Student: The target is a DUF2249 domain-containing protein from Xanthomonadaceae.

Target sequence: MRIRLDLRHLPPPEPMERILDALSTLAPGQWLDASTPMRPLPLWSLLGRDGFAWRLLEDAPGHARMAIWQRGDAAASVSVEASAPP

Starting nanobody, numbered sequentially along the chain: QVQLQESGGGLVQAGGSLRLSCAASGSISIIFATDWDRQAPGKQRELVATITDDDETEYADSVKGRFTISRDNAKNTVYLQMNSLKPEDTAVYYCNALIRRPGRLAKVYWGQGTQVTVSS

Co-folded model of the target and the binder:
Amino acid sequence: MRIRLDLRHLPPPEPMERILDALSTLAPGQWLDASTPMRPLPLWSLLGRDGFAWRLLEDAPGHARMAIWQRGDAAASVSVEASAPP
Amino acid sequence: QVQLQESGGGLVQAGGSLRLSCAASGSISIIFATDWDRQAPGKQRELVATITDDDETEYADSVKGRFTISRDNAKNTVYLQMNSLKPEDTAVYYCNALIRRPGRLAKVYWGQGTQVTVSS
Repeated sequence: MRIRLDLRHLPPPEPMERILDALSTLAPGQWLDASTPMRPLPLWSLLGRDGFAWRLLEDAPGHARMAIWQRGDAAASVSVEASAPP
Repeated sequence: QVQLQESGGGLVQAGGSLRLSCAASGSISIIFATDWDRQAPGKQRELVATITDDDETEYADSVKGRFTISRDNAKNTVYLQMNSLKPEDTAVYYCNALIRRPGRLAKVYWGQGTQVTVSS
């Protein structure tokens, strides 16, 4: 199940805070589809250490879009592949 | 707890330089990244520069080539070297950092801000 967050209108560091809050409640089979105004550079190290998988879906000026889910969650992974551009 | 303290602000003439410091103290497991943001009166806060725990950096277009972010791991301190300052750089500069305390989830911490004023 996709949880969509469009955070491109928020000033720093609010996009990061909103992503962290959403990740704290992410359930099995869910994945976060987050859009931010800039690539959230510190997030990658945190995700790897905290047992999340991720995929950058879009990386353009003013729009970084990413999928994030719990590592090993096959249902979420399949849902991401069905929704992601090639 | 965790505290961030900015220093190095002040009044400077256009073309001058300042070095801002952001020192983190307290019970810290990891600092994933530190940002400098700024807010001019009546304007929305904007990102100025960021540095990650593996030294990846990013800058706002308006400061590229003039500002340099760096860090000293031993002191848990991040610096912003600001050269070729312009009146439009006048703002309160804030550091914030994504920090994990031992046994806690990571969260964003803020400093109180330091005023930078650039006169013509």

All structures and binding effects here are computed predictions rather than experimental measurements.

What does A106P in the binder's CDR3 do?

Tutor: It is predicted to leave binding about the same. Proline rests against target L46, but the starting design has no reliable pose to compare with. The start remains our reference, the design each step builds on.

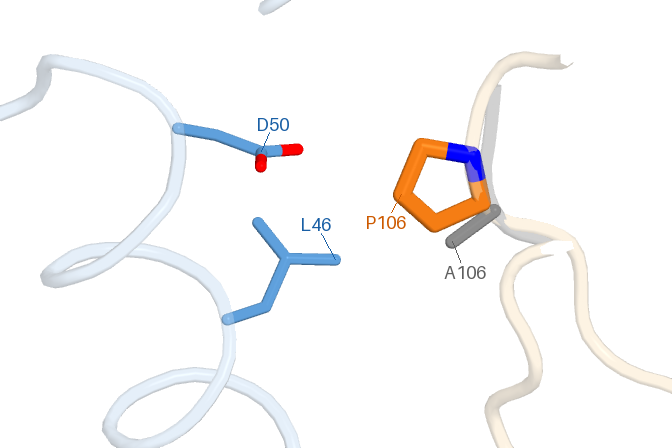
A106P near target L46 and D50, with the old side chain gray, the new one orange and target residues blue. Only one of the repeated predictions is pictured each time, with dashes for its possible hydrogen bonds; the text follows the consensus of the predictions, so the two can differ.

Student: What about A33I in CDR1?

Tutor: That substitution is predicted to diminish binding, so it is dropped. Neither version settles convincingly on the target, which leaves no contacts to explain the loss.

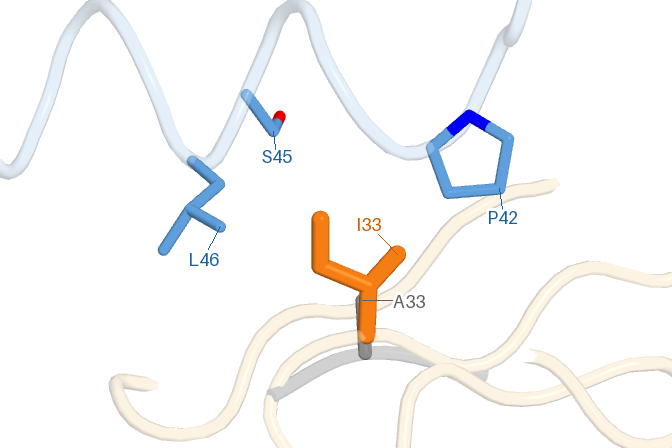
A33I near target P42, S45 and L46, with the old binder laid onto the new pose.

Student: And reversing a charge in CDR2 with E56R?

Tutor: Predicted binding is essentially unchanged, and E56 stays. The binder's placement is uncertain with either charge.

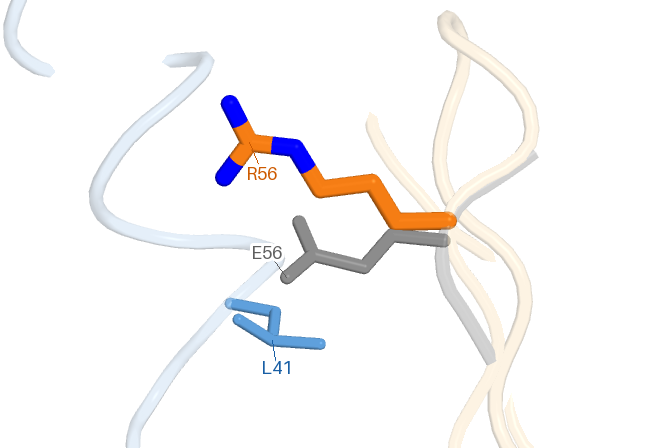
E56R shown with target L41.

Student: How does V108R in CDR3 fare?

Tutor: It is predicted to diminish binding, so the reference keeps valine. A compact hydrophobic side chain becomes long and charged, but without a trustworthy pose for either, the cause is unclear.

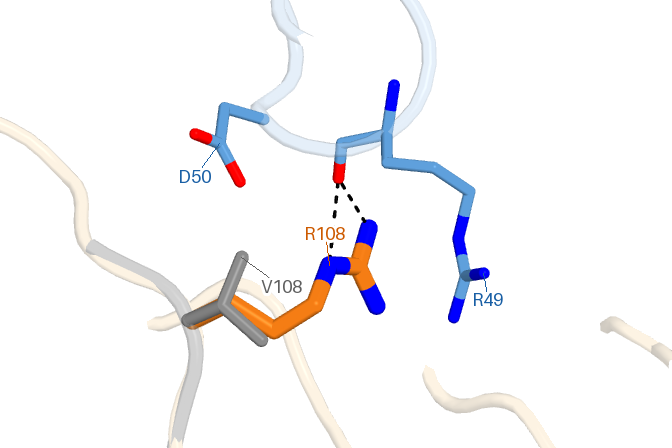
V108R near target R49 and D50, with the old binder superimposed on the new pose.

Student: Suppose the next step is E58I in CDR2.

Tutor: No real change in binding is predicted, and E58 is retained. Trading the acid for a hydrophobic group leaves the pose unresolved.

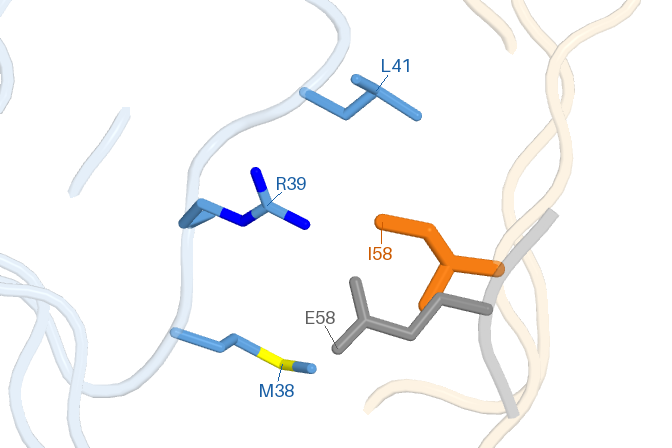
E58I alongside target M38, R39 and L41.

Student: What happens with F32A in CDR1?

Tutor: Removing the ring is predicted to diminish binding, so F32 stays. The phenylalanine may contribute something, though neither model is dependable enough to say what it touches.

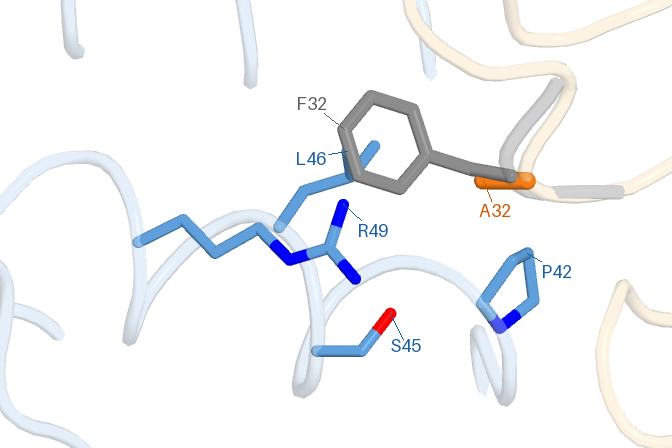
F32A with target P42, S45, L46 and R49.

Student: And A33G, next door?

Tutor: This is predicted to boost binding greatly, and it becomes the new reference. The previously uncertain binder now takes a credible pose, with G33 just grazing target P42.

Glycine has no side chain to pack, so the benefit is probably indirect. It outperforms alanine, which outperforms isoleucine, suggesting that bulk here obstructs a close approach to the target's helix. Glycine's backbone freedom may also help CDR1 fit.

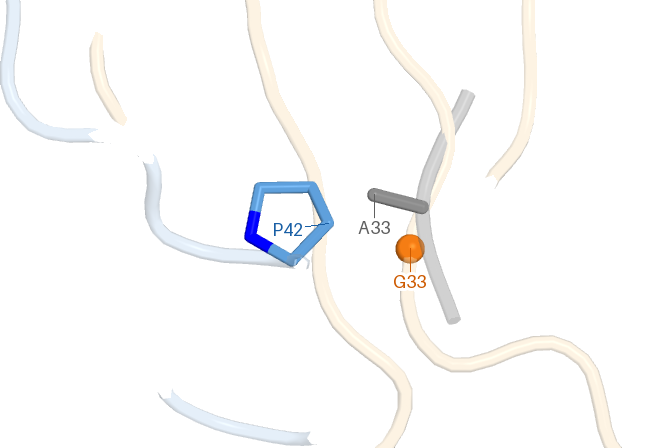
A33G beside target P42.

Student: With G33 in place, what does T50Y in CDR2 do?

Tutor: It is predicted to diminish binding sharply and is discarded. Threonine sits against target L41 and P42. Tyrosine keeps both contacts and adds a hydrogen bond to the backbone of target R39, while binder T52 gains contact with target P42.

However, binder R45 loses its hydrogen bond to the backbone of target P12. The large ring may shift the binder, so that local gains come at a cost elsewhere.

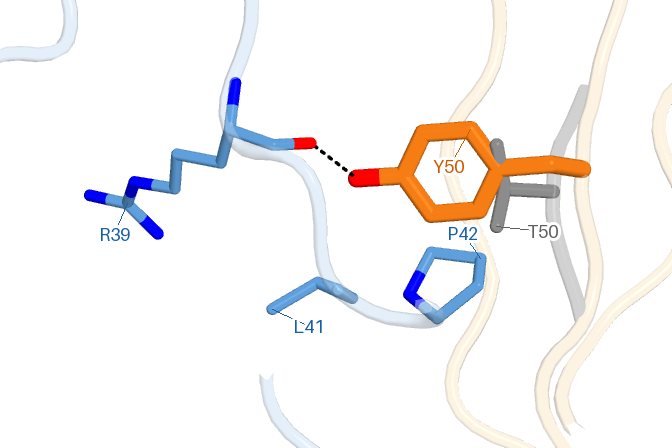
T50Y among target R39, L41 and P42.

Student: What about I30R in CDR1?

Tutor: Arginine is predicted to boost binding, and it joins G33 in the reference. Both isoleucine and arginine lie against target R49, and the substitution brings two positive charges close together. That would normally be unfavorable, so the contacts do not explain the gain.

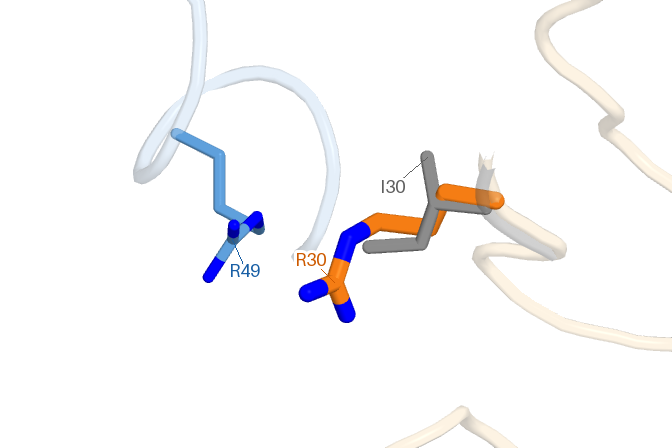
I30R next to target R49.

Student: How does A106P behave on this reference?

Tutor: Binding is predicted to hold about level, so alanine stays. It only brushes target L20 and L46, whereas proline packs against L46. Meanwhile binder E58 loses contact with target L41, and the two changes may offset each other.

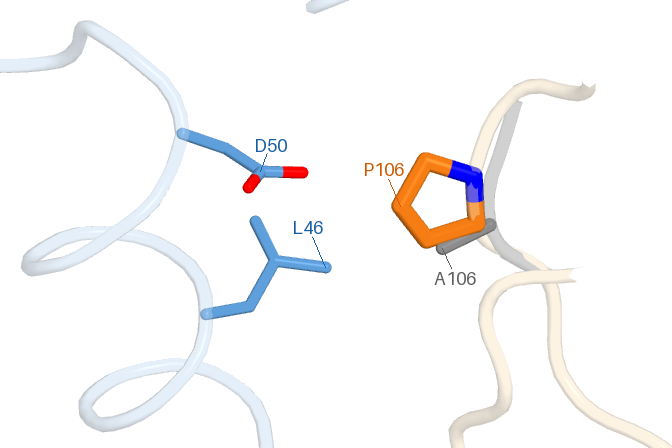
A106P shown with target L46 and D50.

Student: What if F32L puts a different hydrophobic residue in CDR1?

Tutor: That is predicted to diminish binding severely, and F32 is kept. Phenylalanine spans target S45, L46 and R49, while leucine reaches only L46.

Other contacts shift too. Binder L98 trades target L20 for M16, target P42 meets binder T52 instead of T50, and binder R45 loses its hydrogen bond to target P12. The broad ring may help seat the whole binder.

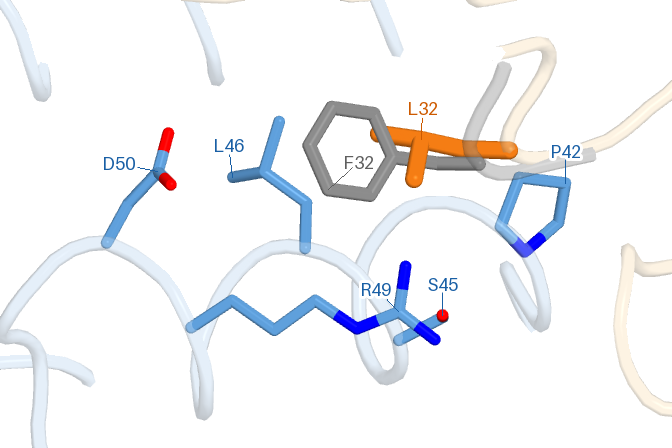
F32L facing target P42, S45, L46, R49 and D50.

Student: And shortening a CDR3 side chain with L98V?

Tutor: The prediction is for much the same binding, so the reference stands. Leucine contacts target L20, P42 and L46, while valine contacts M16 and P42. Binder D54 also gains a salt bridge to target R49, and binder L105 meets target S24, which may compensate for the lost packing.

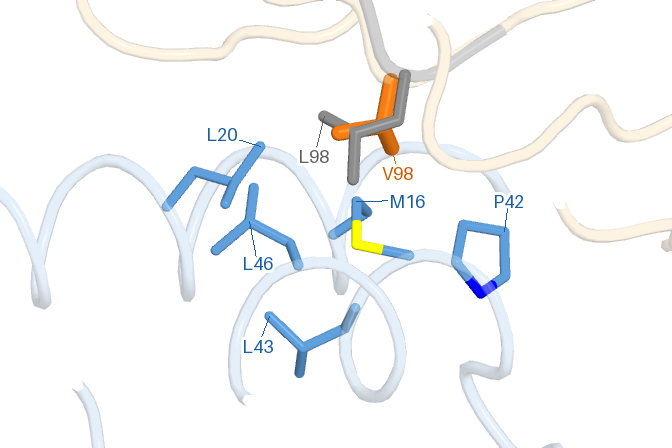
L98V amid target M16, L20, P42, L43 and L46.

Student: What does R30G do in CDR1?

Tutor: It is predicted to diminish binding, so R30 carries forward. Glycine gives up the packing against target R49 and makes no lasting contact of its own, although binder A106 gains one with target L46. A side chain that reaches R49 seems useful, even with a like charge.

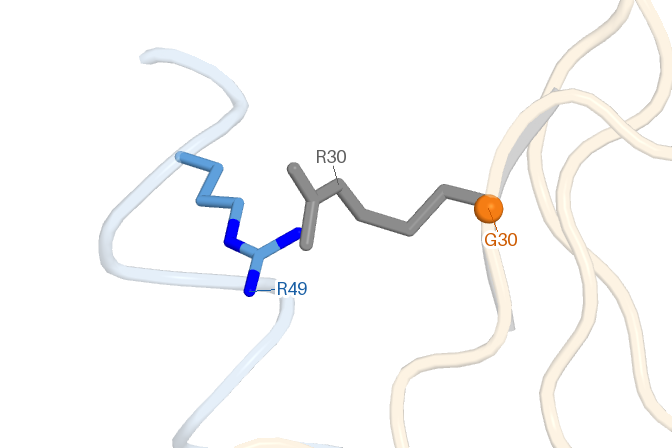
R30G near target R49.

Student: How about T50L in CDR2?

Tutor: This step is predicted to diminish binding and is not kept. Leucine touches target L41 and P42 just as threonine does, while binder T52 gains target P42 and binder L98 gains target M16. Those contacts do not account for the loss. Since tyrosine also fares poorly, the site may prefer threonine's small size.

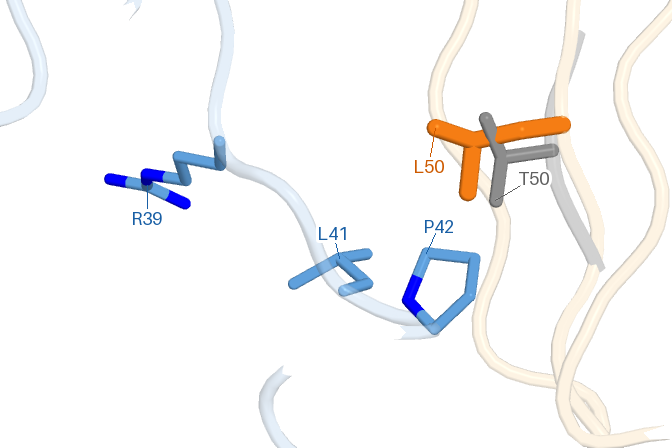
T50L with target R39, L41 and P42.

Student: What comes of F32M in CDR1?

Tutor: Methionine is predicted to diminish binding greatly, so phenylalanine remains. It preserves contact with target L46 and R49 but loses S45, while binder A106 picks up target L46. Alanine, leucine and methionine all fall short here, which suggests that a flat, rigid ring covers this helix in a way hydrophobicity alone cannot.

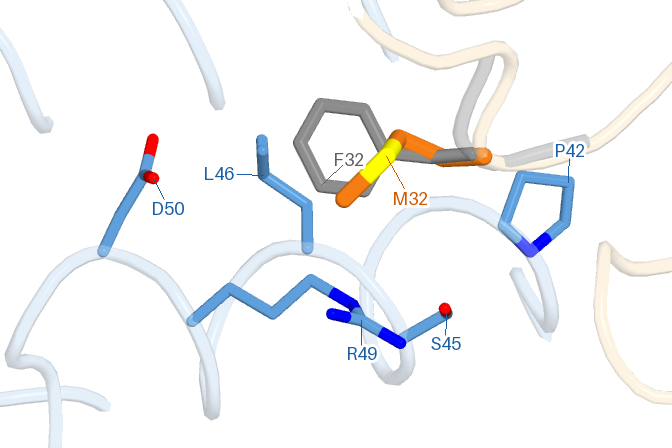
F32M beside target P42, S45, L46, R49 and D50.

Student: And T57V in CDR2?

Tutor: It makes little difference to predicted binding, and T57 stays. These similarly shaped residues both merely skim target L41, so the hydroxyl probably matters little. Binder E58 loses its packing against L41 without an evident penalty.

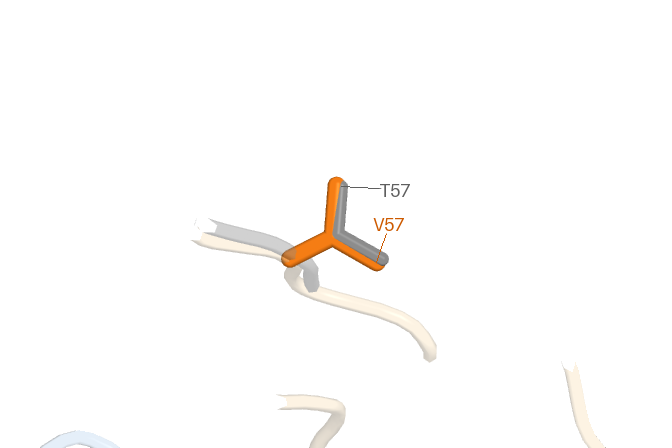
T57V, with no target residue close enough to be drawn.

Student: Which design comes out best overall?

Tutor: The one carrying A33G and I30R, a pair predicted to boost binding greatly over the start.

Its sequence is: QVQLQESGGGLVQAGGSLRLSCAASGSISRIFGTDWDRQAPGKQRELVATITDDDETEYADSVKGRFTISRDNAKNTVYLQMNSLKPEDTAVYYCNALIRRPGRLAKVYWGQGTQVTVSS

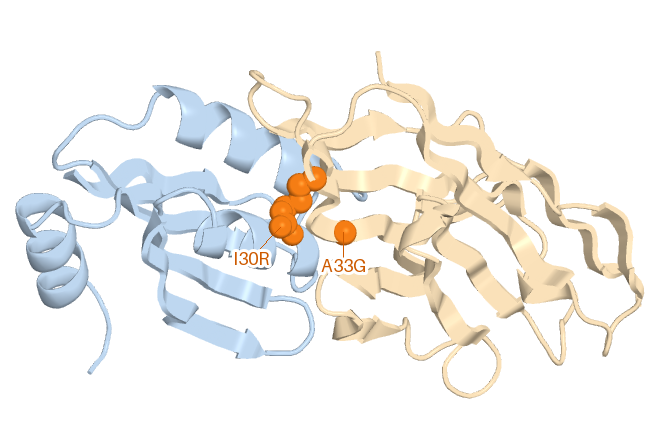
The final complex, with the target pale blue, the binder pale orange and the A33G and I30R substitutions as orange spheres.

Student: So what does this target want from a binder?

Tutor: The predictions favor a close fit to the target helix around P42 to R49. In CDR1, that means glycine at 33, phenylalanine at 32 across target S45, L46 and R49, and arginine's long side chain at 30. In CDR2, compact T50 and T52 meet target L41, with T50 also touching P42.

The confidently modelled final interface has a second hydrophobic patch. Binder L98 bridges target L20, P42 and L46, and binder V108 covers target P13, M16 and E17. Binder N96 and W110 also rest on P13, while framework residues D37 and L47 meet target P12 and M38, respectively.

Polar contacts complete the site. Binder R45, E58 and R100 form salt bridges with target E14, R39 and D50, respectively. Binder Q44 and R45 hydrogen-bond to the target backbone at H9 and P12, and binder D53 to target S45. Most of these positions are never varied, so their individual importance is uncertain.

The predictions tolerate the substitutions tried at binder 57, 98 and 106. They argue against adding bulk at 33 or 50, removing the ring at 32, stripping the side chain from 30, or placing arginine at 108.